The binder covers a mixed surface of helices, strands and loops on the ribosomal protein S18 acetylase RimI-like enzyme, where charged side chains lie among hydrophobic patches.

Target sequence: MTVLHRISPAMASHYKAVRLRALLDTPNAFGSTYLRESQFTEEEWSKRAANLDGERAVGYLALDGGQYCGIVGCFMHEDDPLKANLVSMWVAPEYRRLGVGRLLVDAVQSWAADRGVKTLLLMVTSCNQDAMEFYRRIGFSMTGRTEPYPNDPALIEHEMSTQLA

Starting minibinder, 64 residues: MTTLEELMEMARTSLEAQKGLMMALMSALGVPVTPEDNNAEELIRLARKMSKEDRQKLFRFMMN

Computed backbone of the complex, before any changes:
């Protein structure tokens, strides 16, 4: 059974391990890199975990069978309290297609809705068709906005959104 | 080079800039910034001068 844990300073070592695994596994899904973040001290990881334990941002880790197997984050928009962005989404390859990704997204949706968010947004690279299909299946749709991927301008990111109750 | 592109390049090439930008963005979301983060203060000022659209792009870049 998959259980979710909110990211907090008490979870900093688990957060670090999952985040670094995600950066190695799927580097074109993130704004940062393994090389960059592997240099952070334990104090920096604790600070980053604390940043996600506030009022306007959240993170979740997925745990199944004693193994952390997924991560998601979300932050509210600075200038529009009705909008938030889902970020840092990753599920370990051995746990894909087993409902972990949906569980992580559902947790973000509930957290955001409780804070009055009406529109949940995300960016997905055009080369990641599996992620695009996953998000479509769980209720996201293309907004029509695209942007260059910051780490490789030859790649494009598509904005997708879903409406929250 | 726009301010957004400059800040993103700083985050790619400098560990201290990456830490400072994260602090600046979290400050905008209500997380306190400590006084000993001098680079964060300069980066906060630069980020506040950006358009709201560019700040949101920076948020997505740094938070993802």

All structures and effects on binding here are computed, not measured. Each variant is compared with the incumbent, the best design so far. Edited residues belong to the binder, and the partners they touch belong to the target.

## Variant 1

Leu15 rests on the target's Gln39 and Phe40, Arg55 pairs with Glu78, and Gln56 touches Phe75 and His77. Do Leu15 to Asp, Arg55 to Leu and Gln56 to Met make a tighter or a looser binder?

Result: Far looser, as predicted. No reliable pose emerges, so contacts cannot explain the loss.

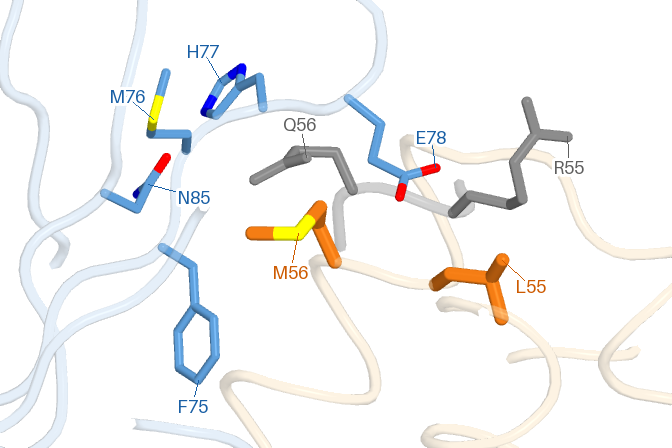
Gln56 to Met and Arg55 to Leu near Phe75, His77 and Glu78, with old side chains gray, new ones orange and target residues blue. In every panel, a dashed line is a polar contact in that particular model; the description keeps to bonds found in a majority of the models.

## Variant 2

Gln18 hydrogen-bonds to the target's Arg48, Met22 grazes Arg48 and Asn51, and Gln56 hydrogen-bonds to His77. Which way does binding move with Gln18 to Arg, Met22 to Trp and Gln56 to Phe?

Result: Downward; predicted binding deteriorates. Arg18 sits near the target's Arg19 and Arg48, probably meeting repulsion, and Phe56 cannot keep the His77 hydrogen bond.

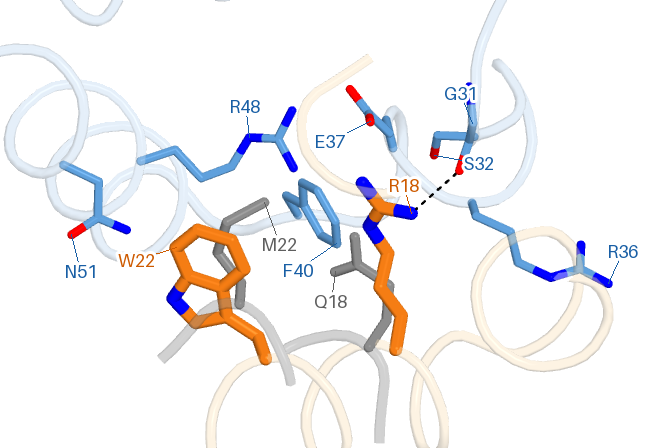
Gln18 to Arg and Met22 to Trp near target Arg36, Arg48 and Asn51.

## Variant 3

Thr13 has no steady partner, Leu15 meets Gln39 and Phe40, and Leu29 lies against Arg56 and Phe75. Do Thr13 to Asp, Leu15 to Met and Leu29 to Phe affect binding?

Result: They seem to; modelled binding weakens greatly. Asp13 pairs with Lys47, but Met15 now meets Glu44 and Phe29 meets Pro150, suggesting that the original fit is disrupted.

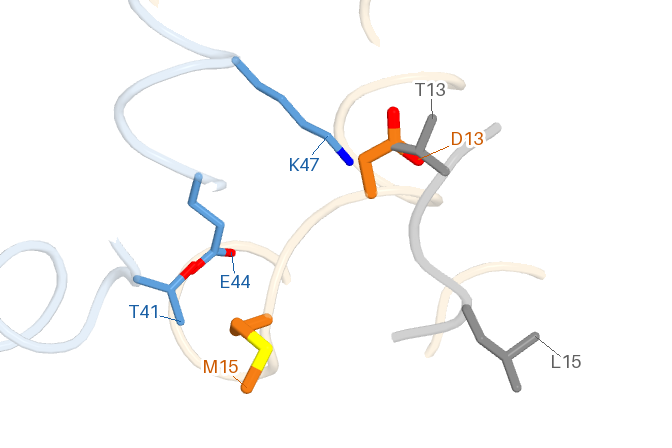
Leu15 to Met and Thr13 to Asp near target Glu44 and Lys47, with the old binder overlaid on the new pose.

## Variant 4

Arg12 hydrogen-bonds to Pro150 and Asn151, Leu29 touches Arg56 and Phe75, and Arg55 pairs with Glu78. Is binding tighter or looser with Arg12 to Lys, Leu29 to Met and Arg55 to Tyr?

Result: Much looser in the prediction. Lys12 loses Asn151, Met29 moves to Ala57, and Tyr55 gives up the salt bridge. The missing polar links may contribute.

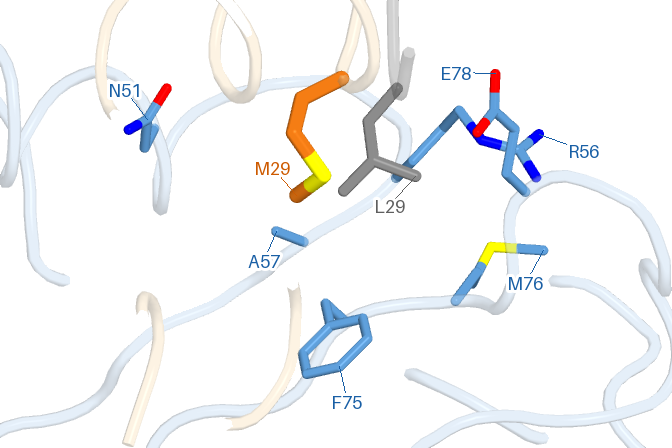
Leu29 to Met near target Arg56, Ala57 and Phe75.

## Variant 5

Leu15, in a binder loop, lies against Gln39 and Phe40. In which direction does Leu15 to Asp alone move binding?

Result: Upward; predicted binding improves, making this the incumbent. Asp15 forms a salt bridge with the target's Arg36, plausibly worth more than leucine's packing. Variant 1's loss therefore probably involves its other edits.

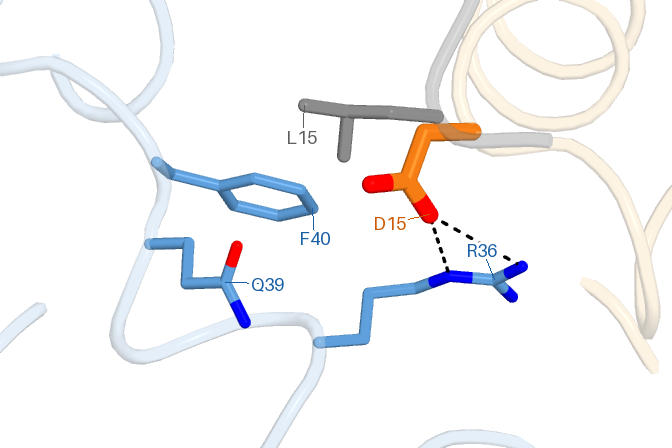
Leu15 to Asp near target Arg36, Gln39 and Phe40.

## Variant 6

In the binder's second helix, Gln18 touches Arg36 and Arg48, while Ala24 has no steady partner; in the fourth, Lys57 touches Glu147. Do Gln18 to Ala, Ala24 to His and Lys57 to Arg affect binding?

Result: They seem to; computed binding improves, and all three are kept. The pose shifts: Ala18 fits against Phe40 and Glu44, His24 hydrogen-bonds to Arg36 and Asn151, and Arg57 forms a salt bridge with Glu147. The small alanine may permit this seating, but no edit is tested alone.

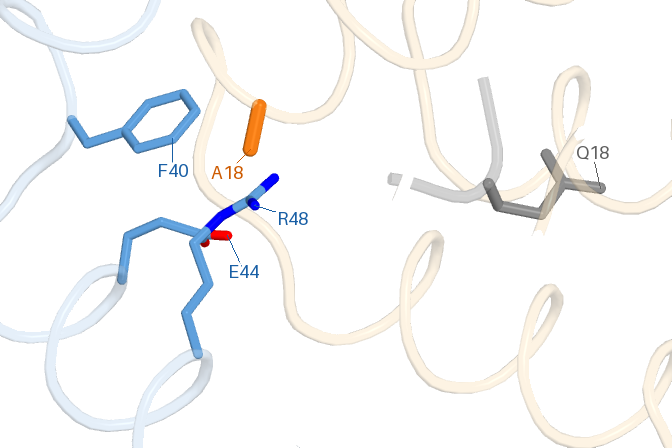
Gln18 to Ala near target Phe40, Glu44 and Arg48, with the old binder overlaid on the new pose.

## Variant 7

Gly20 bonds through its backbone to Arg36, Arg57 pairs with Glu147, and Phe61 rests on Pro150. Do Gly20 to Ala, Arg57 to Lys and Phe61 to Trp tighten or loosen binding?

Result: They loosen predicted binding sharply. Lys57 and Trp61 keep those partners, but the pose shifts and Ala20 loses Arg36. Added bulk at 20 or 61 may unseat the binder.

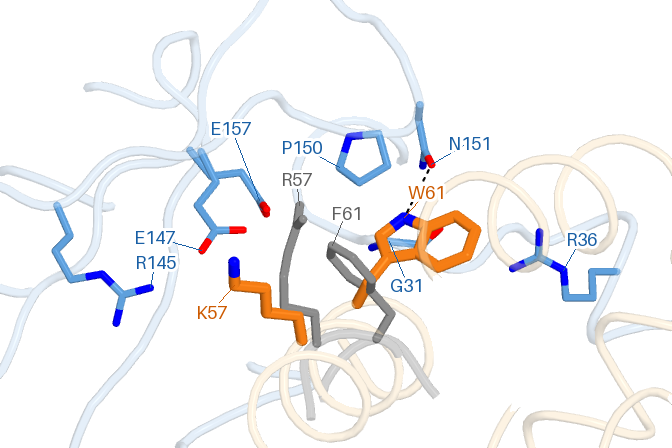
Phe61 to Trp and Arg57 to Lys near target Glu147 and Pro150.

## Variant 8

Thr13 touches Lys47, Glu16 has no steady partner, and Leu25 meets Gly31 and Pro150. Which way does binding go with Thr13 to Ser, Glu16 to Pro and Leu25 to Gly?

Result: Upward; modelled binding improves, and all three carry forward. Ser13 hydrogen-bonds to Glu44, while Pro16 and Gly25 make no lasting contact. Proline may steady the start of the second helix, though the edits' contributions cannot be separated.

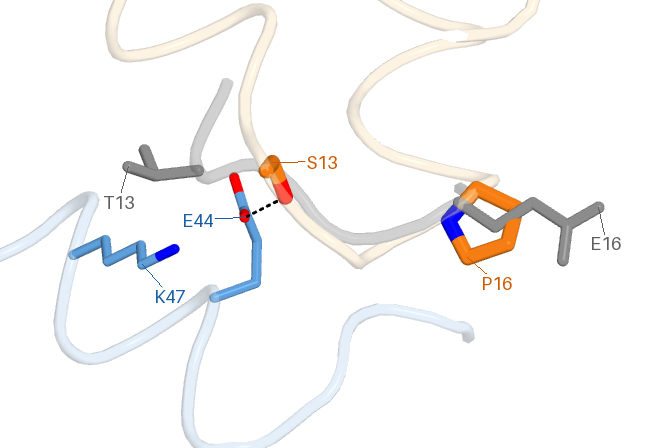
Thr13 to Ser and Glu16 to Pro near target Glu44 and Lys47.

## Variant 9

Asp15 now hydrogen-bonds to Thr41, Arg57 pairs with Glu147, and Phe61 covers Gly31 and Pro150. Do Asp15 to Ser, Arg57 to Met and Phe61 to Asn alter binding?

Result: Apparently so; predicted binding weakens greatly. Ser15 bonds to Glu44 instead, Met57 cannot form a salt bridge, and Asn61 keeps only Pro150. Any of these losses could matter.

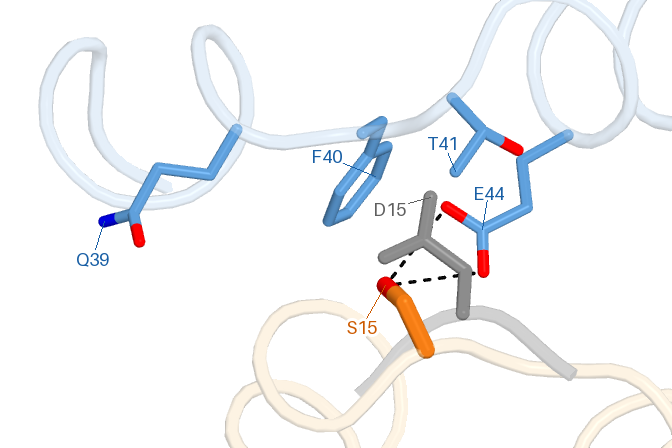
Asp15 to Ser near target Thr41 and Glu44.

## Variant 10

Ser14 grazes Glu43, Ala17 touches Phe40, and Phe59 lies against Phe75. Do Ser14 to Phe, Ala17 to Leu and Phe59 to Trp give a tighter or a looser binder?

Result: Looser, by computation. Phe14 finds no steady partner, while Leu17 adds Gln39 and Trp59 adds Asn51. The binder's Asp15 loses a hydrogen bond to Thr41, so the bulk may disturb its loop.

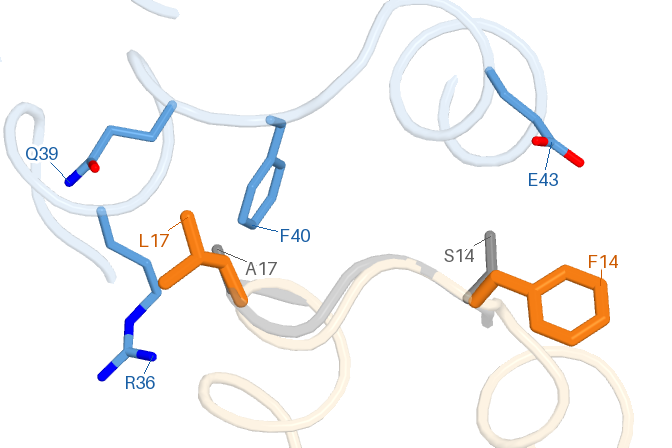
Ala17 to Leu and Ser14 to Phe near target Gln39, Phe40 and Glu43.

## Variant 11

Ser14 skims Glu43, Asp15 bonds to Thr41, and His24 bonds to Asn151. Where does binding go with Ser14 to Pro, Asp15 to Gly and His24 to Ser?

Result: Downward; expected binding deteriorates. Pro14 and Gly15 contact Glu44, and Ser24 only brushes Arg36. Losing the hydrogen bonds to Thr41 and Asn151 is a likely cost.

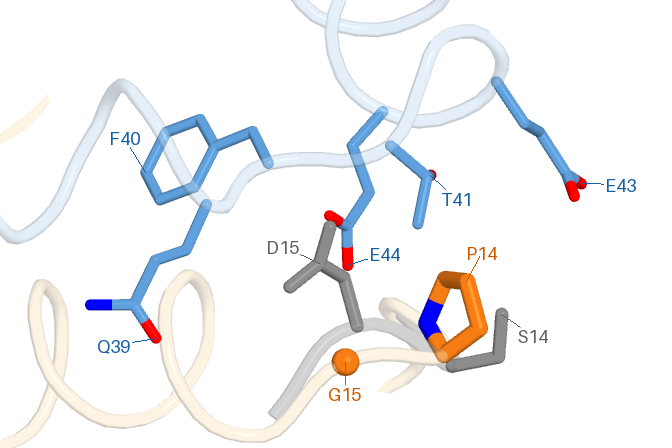
Asp15 to Gly and Ser14 to Pro near target Thr41, Glu43 and Glu44.

## Variant 12

Glu6 brushes Arg56, Phe59 touches Phe75, and Arg60 lies on Phe75 and Met123 while pairing with Glu147. Do Glu6 to Pro, Phe59 to Ser and Arg60 to Gln affect binding?

Result: They seem to; predicted binding falls steeply. There is no dependable pose to inspect, but proline in a helix, a lost aromatic ring and a lost charge are all plausible causes.

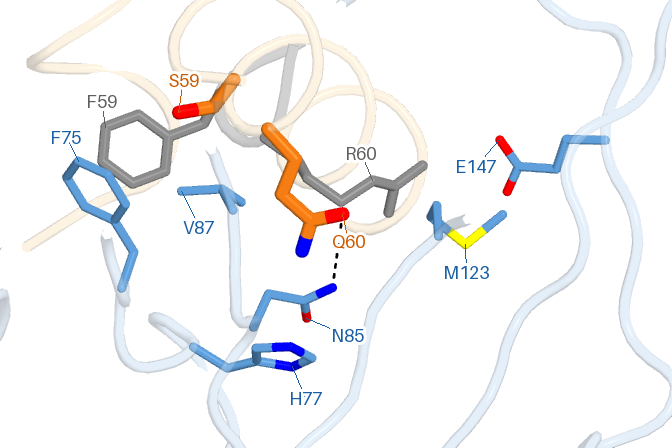
Arg60 to Gln and Phe59 to Ser near target Phe75, Met123 and Glu147.

## Variant 13

Met10 grazes Asn51, Ala18 fits against Phe40 and Glu44, and Gln56 skims His77. Is the variant with Met10 to Ser, Ala18 to Met and Gln56 to Asn tighter or looser?

Result: Far looser in the model, although Met18 adds Arg48 and Asn56 bonds to Glu78 and Asp79. The binder's Thr3 loses its hydrogen bonds to Glu78, perhaps because the added contacts strain the fit elsewhere.

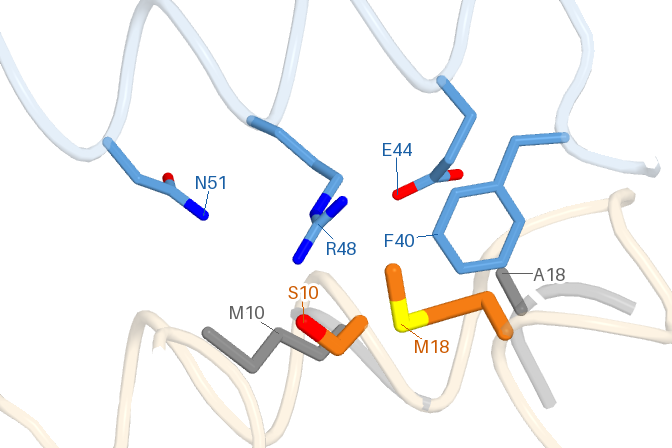
Ala18 to Met and Met10 to Ser near target Phe40, Glu44, Arg48 and Asn51.

## Variant 14

Phe59, in the binder's fourth helix, rests on Phe75 in a target strand. Which way, if any, does Phe59 to Tyr move binding?

Result: Neither way; predicted binding is about the same, and the incumbent stays. Tyr59 keeps the Phe75 contact, suggesting that the ring suffices and the hydroxyl adds little.

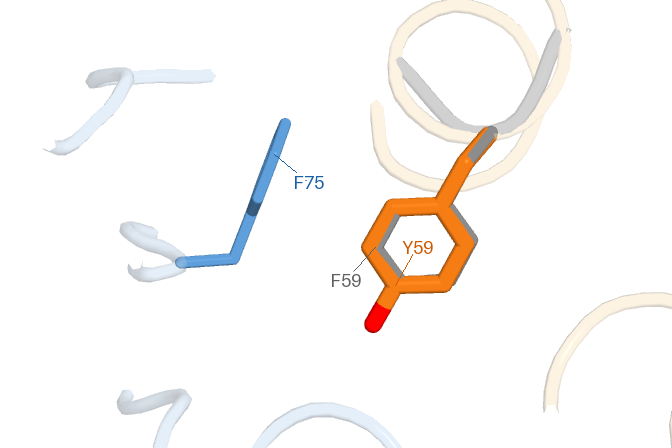
Phe59 to Tyr beside target Phe75.

## Variant 15

Ala28 touches Pro150, Gln56 brushes His77, and Arg57 pairs with Glu147. Do Ala28 to Ser, Gln56 to Glu and Arg57 to Lys affect binding?

Result: They don't appear to in the prediction, so the incumbent remains. Ser28 keeps Pro150, Glu56 pairs with the target's Arg56 but nears the like-charged Glu78, and Lys57 loses its salt bridge. Gains and losses may cancel.

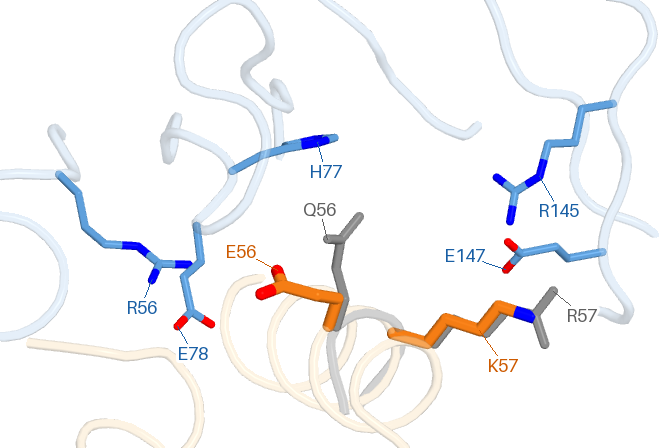
Arg57 to Lys and Gln56 to Glu near target Arg56, Glu78 and Glu147.

## Variant 16

Phe61 covers the target loop residues Gly31 and Pro150. Does Phe61 to His make a tighter or a looser binder?

Result: Looser, as modelled. His61 keeps both partners, but the binder's Asn64 loses hydrogen bonds to Ala29 and Ser88. A smaller, more polar ring may anchor the chain's end less well.

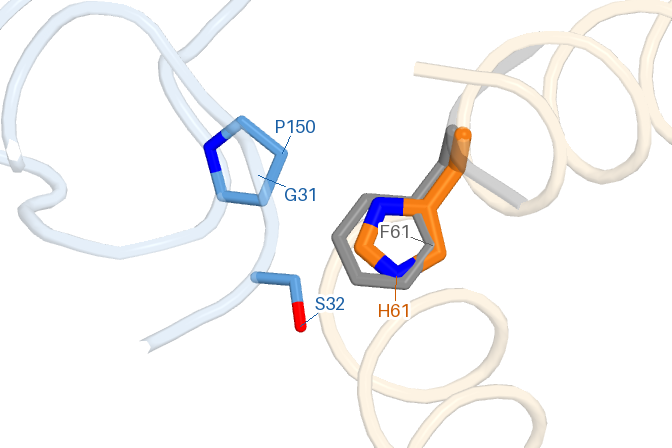
Phe61 to His near target Gly31, Ser32 and Pro150.

## Variant 17

Asp15 touches Phe40 and Glu44 and hydrogen-bonds to the side chain and backbone of Thr41. In which direction does Asp15 to Leu move binding?

Result: Downward; predicted binding deteriorates. Leu15 touches Thr41 and Glu44 without hydrogen bonding. Aspartate's bonds apparently outweigh any repulsion from Glu44.

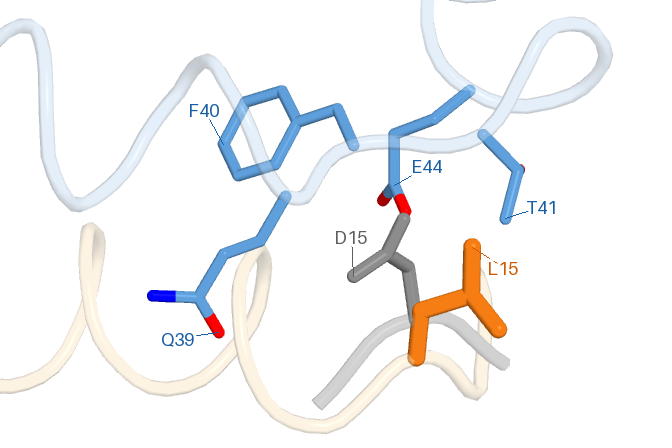
Asp15 to Leu near target Phe40, Thr41 and Glu44.

## The design and its interface

Variant 8 is the best overall, predicted to bind far better than the start. It carries Thr13 to Ser, Leu15 to Asp, Glu16 to Pro, Gln18 to Ala, Ala24 to His, Leu25 to Gly and Lys57 to Arg.

Final sequence: MTTLEELMEMARSSDPAAKGLMMHGMSALGVPVTPEDNNAEELIRLARKMSKEDRQRLFRFMMN

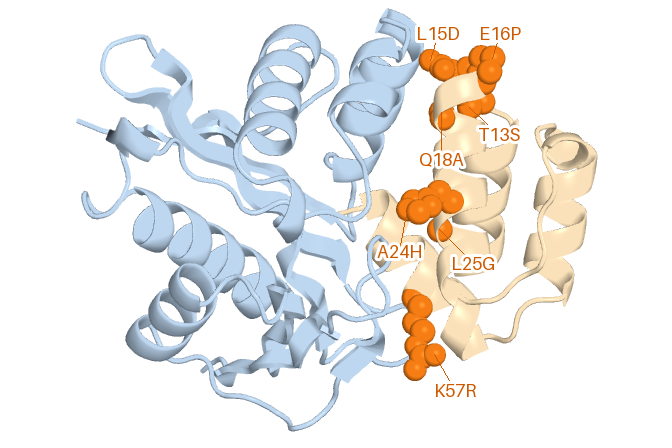
The final complex, with the target pale blue, the binder pale orange and changed side chains as orange spheres.

The predictions most clearly favor aspartate at binder position 15, hydrogen-bonding to the target's Thr41, and phenylalanine at 61, against Gly31 and Pro150. Position 59 accepts phenylalanine or tyrosine against Phe75. Less certainly, because edits come grouped, they favor small residues at 18 and 20, hydrogen-bonding side chains at 13 and 24, and arginines at 57 and 60 facing Glu147. The binder's unedited Met63 and Asn64 add packing and hydrogen bonds around the target's Phe75 and Ser88.

The predictions argue against added bulk around the Asp15 loop, positive charge near the target's Arg19 and Arg48, and extra contacts bought at the cost of established hydrogen bonds.